The target is subunit tfb5 of general transcription and DNA repair factor IIH from Aspergillus fumigatus: MPRAIKGVLIECDPSVKAIILKYDEESHDYIVEDLDDDRHLVIKESQLQNLKERLGRELDEKVMQPEESESE

The starting binder is an antibody Fv: VH: EVQLVQSGAEVKKPGASVKVSCKASGYTFTDYIIHWVRQAPGQGLEWIGYIYSKRHLRTYRRKFQGRVTMTADTSTSTVYMELSSLRSEDTAVYYCARALFEDYALSGLDYWGQGTLVTVSS VL: DVQVTQSPSSLSASVGDRVTITCRSSQSHQYGNTNITLSWYLHKPGKAPQLLIYEISNRASGVPDRFSGSGSGTDFTLTISSLQPEDFATYYCQQLSYSSSTFGQGTKVEIK

Backbone model:
């Protein structure tokens, strides 16, 4: 059955929650509600896939880190 | 058939604790949020909080924060609500109730336990 | 916590009357596109509450068509279009958010 607002409650590490909060400051595209703890958020169902993809790109980017070039 | 069966009536002295159980059957236990609601004699319904076992989330009304603990045992499909530092005004019928839709906190409460009377008296 | 004020506290009506009960919630915390929603219950002595309306306007399974819900923002209404003898009960609204919930204080409907 369809849900009002179509929110998905997620559990994540505090560092991941902080990143999602940062993303949402731009245009409030992702978060339906912050549960005032460090491990839970309610995410718009329609935006969940986009959030996962953006988060995945940022974690890959941070691991690789755009620094001065280094050898192979 | 969805059922919520609660533990029996309790009589407690002020300062004690009570732990009420709510055994669920007829559905996938972790997919649904369980709320606790009470009604004191002559009073309206009062929401205590909910537990969402799948996401390890417990949310309590502020007035109960620090006195209430909700836990779940997924192996027995049972939710527990423990209320400590009991006072006479905690005398009430305590209900567990299941959310209508899976994984959704904003749904109404469609299935209710039979209620558990907790009496706190000297 | 969100405050929820229900009115009237009680009423007396005749069979066949149109009955309107209102529920007003305080302004909720808004985060992004967060909304609060509201459910209505019927409660008779010695029984568990019965869900009538969920998500403002949807009738729960088995609830007669004479019950309807409406509203938006902070103001919500339960309407019983033609009161029946079995509708003697206390009615509660319940405001819901993902982080909290609050019941109204109740409206006792007495049949003359």
């Amino acid at each position: 059955m369809p849900r009002a607002i179509k929110g998905v409650l997620i559990e994540c590490d505090p560092s991941v929650k902080a990143i999602i909060l940062k993303y949402d400051e731009e245009s409030h595209d992702y978060i339906v509600e912050d549960l005032d703890d460090d491990r839970h958020l309610v995410i718009k169902e329609s935006q969940l896939q986009n959030l996962k993809e953006r988060l995945g790109r940022e974690l890959d980017e941070k691991v690789m880190q755009p620094e001065e070039s280094e050898s192979e | 058939e969805v059922q919520l069966v609660q533990s029996g009536a309790e009589v407690k002295k002020p300062g004690a604790s009570v732990k009420v159980s709510c055994k669920a059957s007829g559905y996938t236990f972790t997919d649904y949020i369980i709320h606790w609601v009470r009604q004191a004699p002559g009073q309206g319904l009062e929401w205590i909080g909910y537990i969402y076992s799948k996401r390890h989330l417990r949310t309590y009304r502020r007035k109960f924060q620090g006195r209430v603990t909700m836990t779940a045992d997924t192996s027995t499909s049972t939710v527990y609500m423990e209320l400590s530092s009991l006072r006479s005004e905690d005398t009430a019928v305590y209900y567990c109730a299941r959310a209508l839709f899976e994984d959704y906190a904003l749904s109404g409460l469609d299935y209710w336990g039979q209620g558990t009377l907790v009496t706190v008296s000297s | 916590d969100v405050q929820v004020t229900q009115s009237p506290s009680s009423l007396s009506a005749s069979v066949g009357d149109r009955v309107t009960i209102t529920c007003r919630s305080s302004q909720s915390h808004q985060y992004g596109n967060t909304n609060i929603t509201l459910s209505w219950y019927l409660h008779k002595p010695g029984k568990a509450p019965q869900l009538l309306i969920y998500e403002i306007s949807n009738r729960a399974s088995g609830v007669p068509d004479r019950f309807s819900g409406s509203g938006s923002g902070t103001d919500f209404t339960l309407t019983i279009s033609s009161l029946q003898p079995e509708d003697f009960a206390t009615y509660y609204c319940q405001q819901l958010s993902y982080s909290s919930s609050t019941f109204g204080q109740g409206t006792k409907v007495e049949i003359k």

Heavy and light chain residues carry the prefixes H: and L: and are numbered sequentially along each chain, while target residues have no prefix. Every structure and effect on binding here is a prediction model's presumably reasonable guess, and nothing has been measured.

The site combines strands bearing L9, E11, H40 and V42 with an acidic loop running from V32 to D37. From CDR-H2, H:Y52, H:R55 and H:L57 gather around L9, and H:H56 hydrogen bonds to E11. From CDR-L3, L:Y98 lies against V32, E33 and V42, and L:S99 hydrogen bonds to E33.

Step 1 makes L:S97H in CDR-L3, and it underperforms the start in silico. The serine only grazes E33, and with histidine the complex cannot be placed reliably. A ring may be too bulky here, but that is conjecture. The start remains the running best.

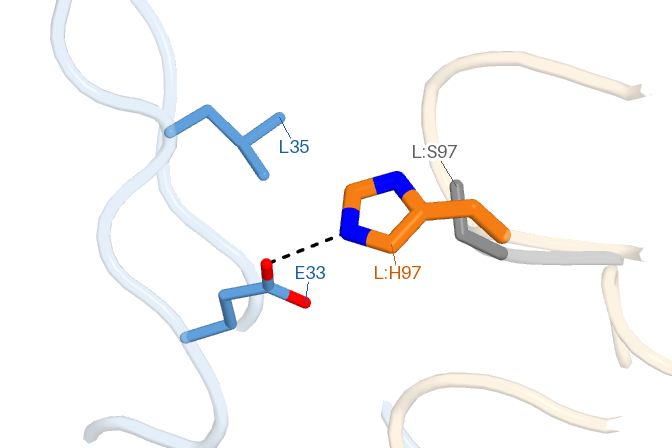
L:S97H near target E33 and L35, with the old side chain in gray overlaid on the new pose, the new one in orange and target residues in blue. These views use one predicted model apiece and draw its polar contacts as dashes; some don't hold up in repeat predictions, and the text doesn't count them.

Step 2 pairs H:D103Y with H:Y104V in CDR-H3, and computed binding goes down. H:D103 has no stable contact, whereas H:Y104 rests on R3. Losing that aromatic contact could matter, although the mutant gives no dependable pose and the two mutations cannot be separated.

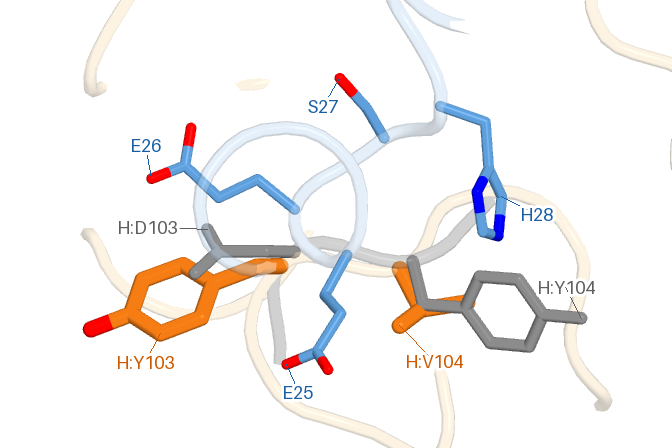
H:D103Y and H:Y104V, with target E25, E26, S27 and H28.

In step 3, L:T34Q in CDR-L1 is predicted to be neutral. The threonine brushes V32, while the glutamine lies against I5 and forms a backbone-to-backbone hydrogen bond with it. E33 gains a bond from L:N35 but loses one from L:Y98. These changes seem to cancel, and the mutation is not kept.

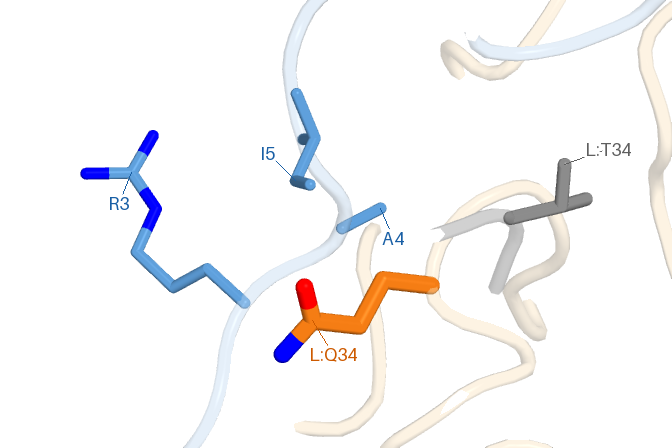
L:T34Q beside target R3, A4 and I5.

Step 4 combines H:H56S and L:N35A, which are predicted to weaken binding. H:H56 both touches and hydrogen bonds to E11, while L:N35 has no lasting partner. Serine may be too short to reach the glutamate, but the new pose is uncertain and neither mutation is tested alone.

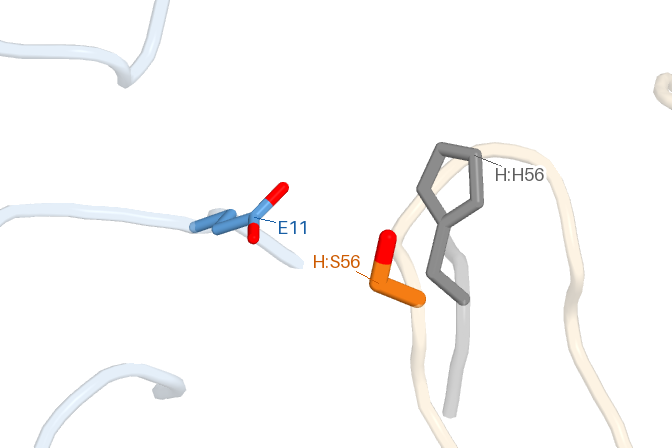
H:H56S with target E11.

Step 5, H:R55H, is predicted to be slightly deleterious. The arginine lies along L9 and bonds to its backbone, while its own backbone bonds to H40. No reliable pose emerges for histidine, whose rigid ring may follow the strand less easily.

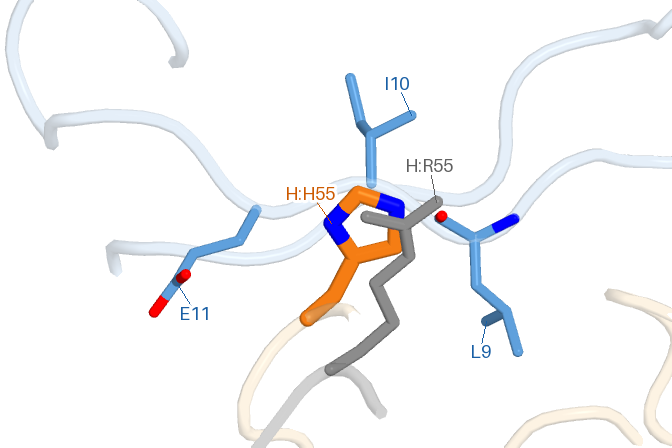
H:R55H alongside target L9, I10 and E11.

With H:F101M in step 6, computed binding is essentially unchanged. Phenylalanine only skims R3, and methionine finds no consistent partner. The pose moves, bringing E67 into a salt bridge with H:K54 but also near the like-charged H:D31, and H:R55 trades its packing on L9 for a bond to the P66 backbone.

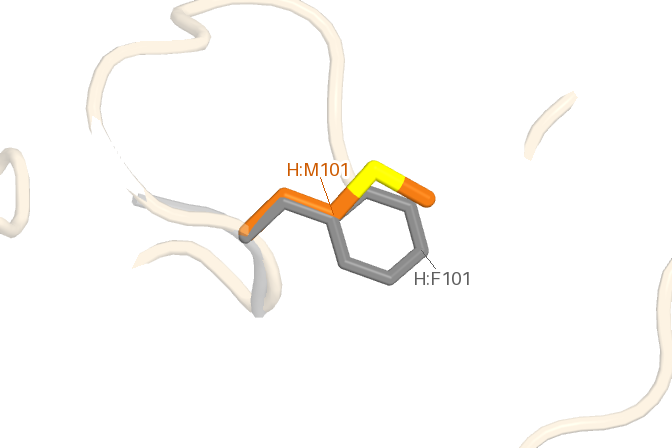
H:F101M, with no target residue close enough to draw.

Step 7 introduces H:E102P and L:Y31K, a pair predicted to be neutral. Proline reaches P2 where glutamate had no partner, but lysine gives up the tyrosine's contacts with I31 and E33. The shifted binder gains packing along the target's N-terminal segment while H:R55 lets go of L9, apparently an even trade. The start is still the running best.

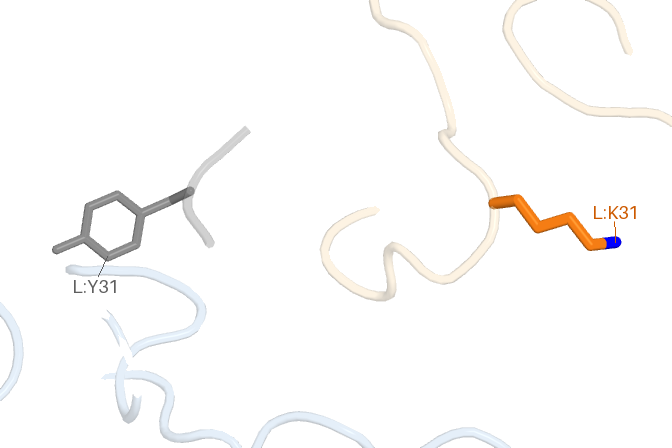
L:Y31K, with no target residue within drawing range.

Step 8 makes H:L57F, which outperforms the start in silico by a wide margin. Phenylalanine touches the same L9, L35 and H40 as leucine, so its larger, flat ring probably fills this mostly hydrophobic patch more completely. As the pose adjusts, L:Y98 picks up G7 and loses its backbone bond to E33. This variant becomes the running best.

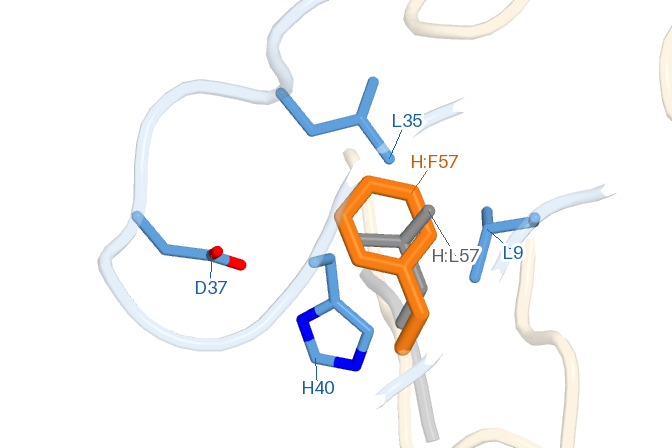
H:L57F among target L9, L35, D37 and H40.

Step 9 adds L:N33I and L:T34V, and computed binding falls. Neither original residue holds a steady contact in the running best. In the shifted pose, isoleucine meets I31 and V32, valine grazes V32 and E33, and L:Y31 engages the acidic loop. The added contacts do not explain the decline, and the pair is dropped.

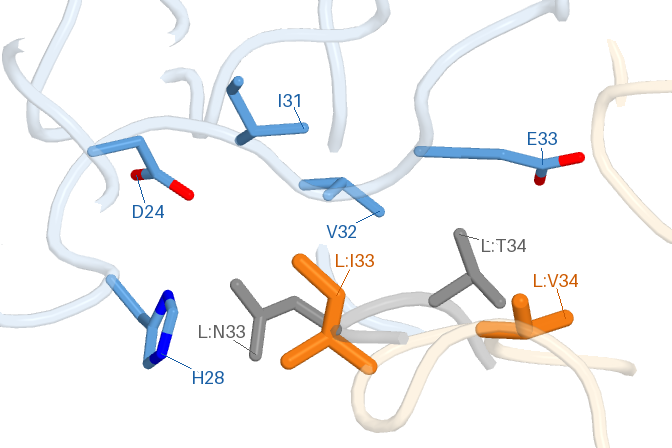
L:N33I and L:T34V, with target D24, H28, I31, V32 and E33.

In step 10, H:R55V together with the reversion H:F57L is predicted to be deleterious. Valine keeps the backbone bond to H40 and touches I10 and H40, but loses the arginine's contacts with L9 and E11. Leucine retains the ring's partners. Given step 8, removing the phenylalanine is the likelier cause.

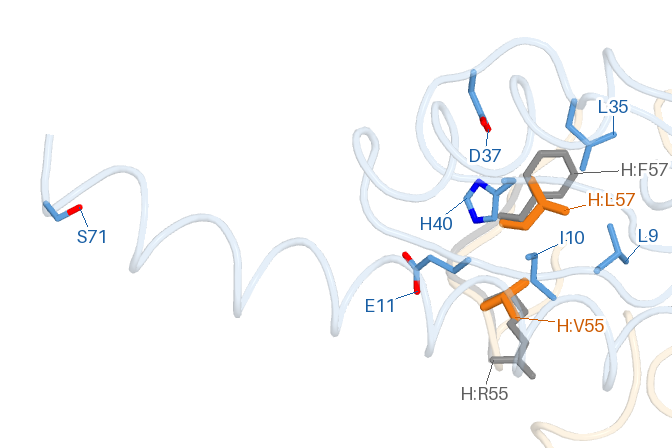
H:R55V and H:F57L, with target residues including L9, I10, E11, L35 and H40.

Step 11 tries H:Y104Q with L:T34F, and computed binding drops sharply. Glutamine barely reaches K6, where the tyrosine was resting, while phenylalanine brings a previously idle position against P2, R3 and A4. The binder shifts, costing H:R55 its bond to L9 and L:Y98 its contacts with I5 and G7. Packing at the edge apparently cannot repay these central losses.

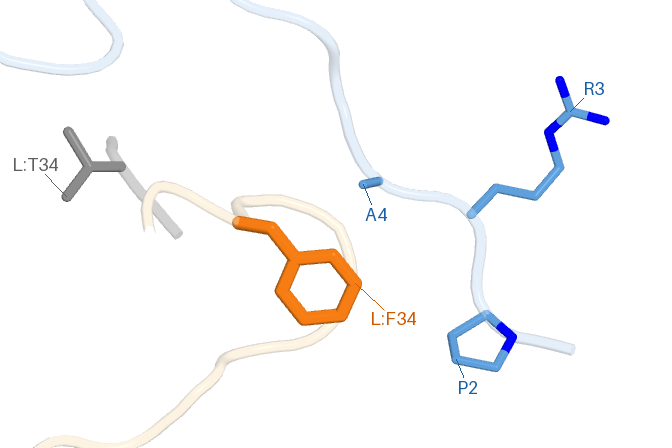
L:T34F next to target P2, R3 and A4.

Step 12, H:D103N plus L:N33Q, performs on a par with the running best in silico. Asparagine loses a faint contact with G7, and the formerly unengaged L:33 position gains a backbone bond to R3. Other light chain residues reach M1 and R3, while L:Y98 loses its bond to I5. Neither mutation is carried forward.

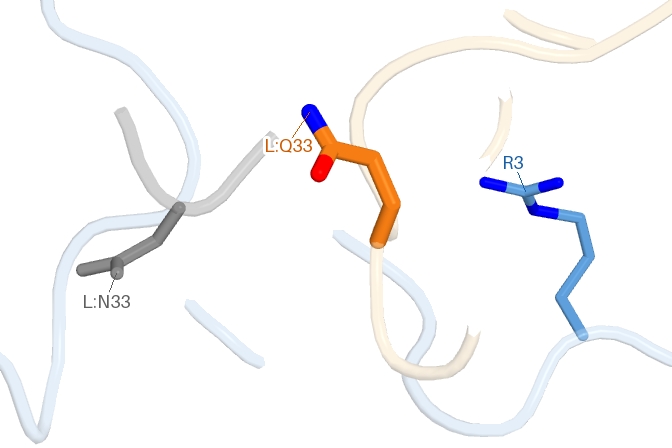
L:N33Q with target R3.

Step 13 brings H:F101D and L:S99R, which together are predicted to strengthen binding. Where serine offered a hydrogen bond to E33, arginine forms salt bridges with E33 and D36, bonds to the D34 backbone and lies against L35 and D36. A long cation is a natural match for this acidic loop. The aspartate replaces an unengaged phenylalanine and just touches K6, in the basic N-terminal segment. Both mutations enter the running best.

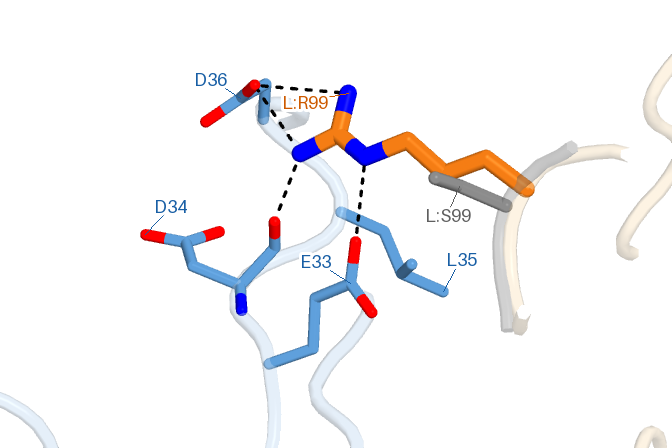
L:S99R beside target E33, D34, L35 and D36.

Step 14 is the reversion L:R99S, and computed binding hardly moves. The arginine's network shrinks to a hydrogen bond with E33, while a shift lets L:Q30 and L:Y31 make new contacts. The salt bridges therefore look dispensable, which suggests that H:F101D contributes more than its slight contact implies, perhaps through attraction to R3 and K6. The running best keeps L:R99.

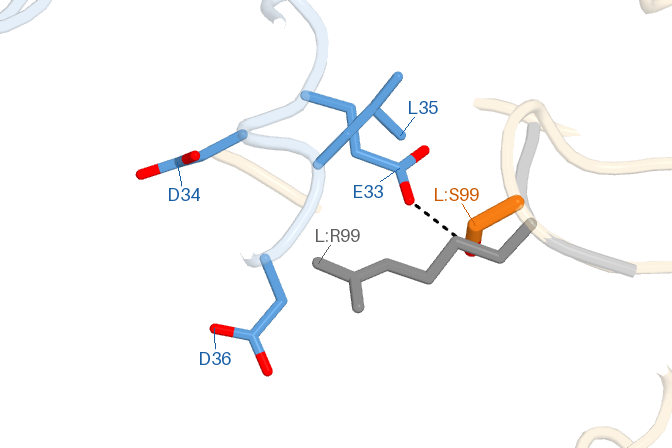
L:R99S with the target stretch from E33 to D36.

In step 15, H:R55I is predicted to be neutral. Isoleucine cannot make the arginine's side-chain bond to L9, but it covers L9, I10, E11 and H40 and preserves the backbone bond to H40. CDR-H3 also gains contacts with L9 as H:F57 loses its own. Arginine stays, although its charge seems unnecessary here.

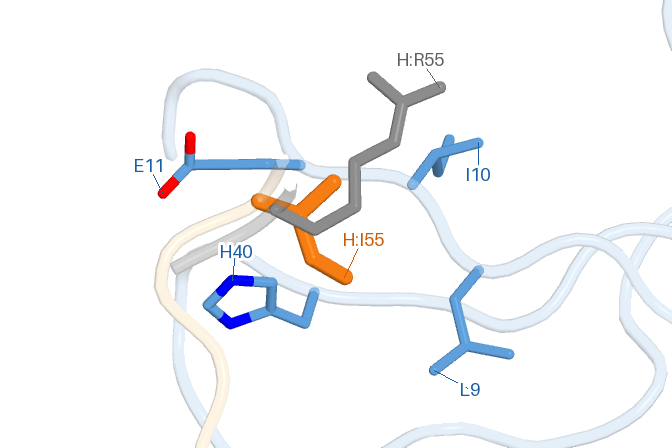
H:R55I against target L9, I10, E11 and H40.

Step 16 couples H:R55Y with L:Y98Q and underperforms severely in silico. L:Y98 had bonded to the G7 backbone and spanned G7, V32, E33 and V42, a surface glutamine is unlikely to cover. A ring at H:55 may also fit poorly, as step 5 suggests. With no trustworthy pose, either mutation or both could be responsible.

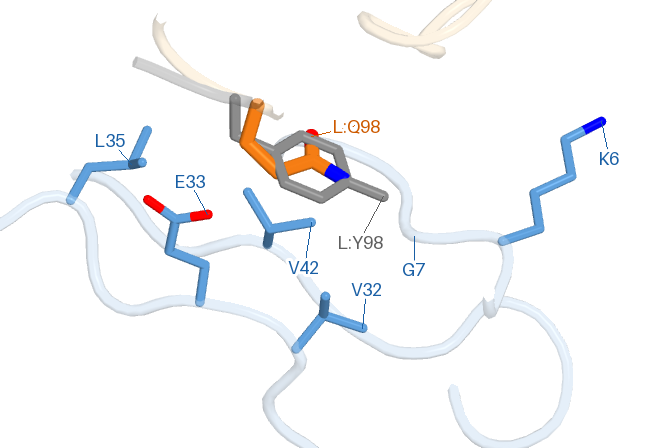
L:Y98Q amid target K6, G7, V32, E33, L35 and V42.

Step 17 joins H:R55V to L:T37V and is predicted to be slightly beneficial. Like isoleucine, H:V55 gives up the bond to L9, keeps the backbone bond to H40 and contacts L9, I10, E11 and H40. A compact, branched side chain plausibly suits this strand surface. L:V37 grazes A4, where threonine had no stable contact. The small gain cannot be assigned to either mutation, and both are kept.

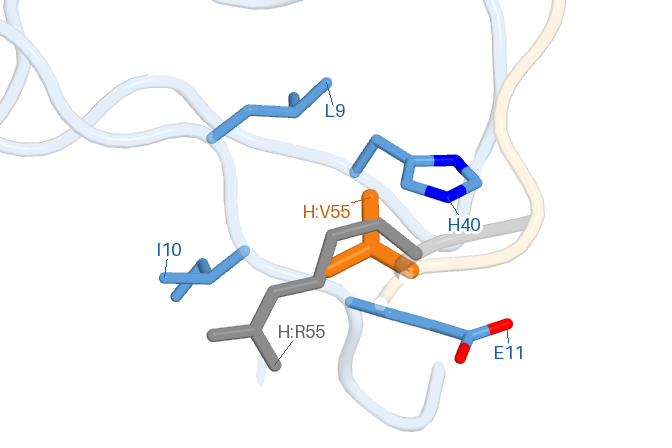
H:R55V against target L9, I10, E11 and H40.

The best design overall carries H:R55V, H:L57F, H:F101D, L:T37V and L:S99R: VH: EVQLVQSGAEVKKPGASVKVSCKASGYTFTDYIIHWVRQAPGQGLEWIGYIYSKVHFRTYRRKFQGRVTMTADTSTSTVYMELSSLRSEDTAVYYCARALDEDYALSGLDYWGQGTLVTVSS VL: DVQVTQSPSSLSASVGDRVTITCRSSQSHQYGNTNIVLSWYLHKPGKAPQLLIYEISNRASGVPDRFSGSGSGTDFTLTISSLQPEDFATYYCQQLSYRSSTFGQGTKVEIK

It far outperforms the start in silico, and its interface is predicted with moderate confidence.

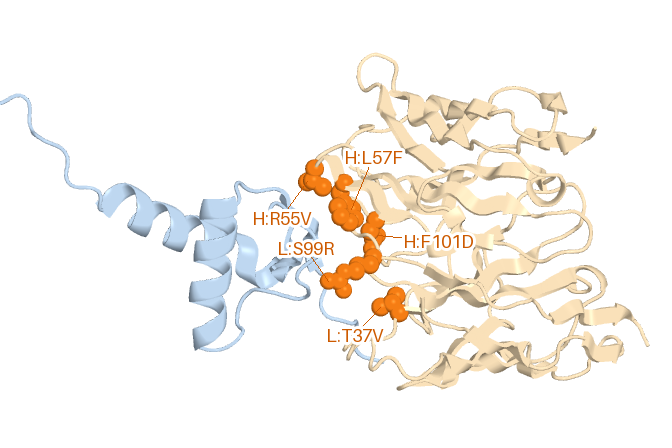
The whole final complex, with the target in pale blue, the binder in pale orange and the side chains that differ from the start as orange spheres.

Against this target, the predictions most clearly favor phenylalanine over leucine at H:57, on the patch formed by L9, L35 and H40. Beside it, the modelled interface keeps H:Y52 on L9 and a hydrogen bond from H:H56 to E11. H:55 accepts arginine, isoleucine or valine, all of which pack along the strand and preserve the backbone bond to H40. On the light chain, the aromatic L:Y98 links G7 to V32, E33 and V42.

Around this core, the predictions lean toward complementary charge. H:D101 and L:E55 form salt bridges with R3 in the final model, and H:Y104 rests on K6. L:R99 matches the acidic loop, though serine does about as well.

The predictions disfavor histidine at L:97 and rings at H:55. Variants that replace H:H56, H:Y104 or L:Y98, or put hydrophobic residues at L:33 and L:34, also lose computed binding, though that evidence comes only from paired mutations. Extra contacts at the rim do not reliably help, especially when they come at the expense of those around L9 and L:Y98.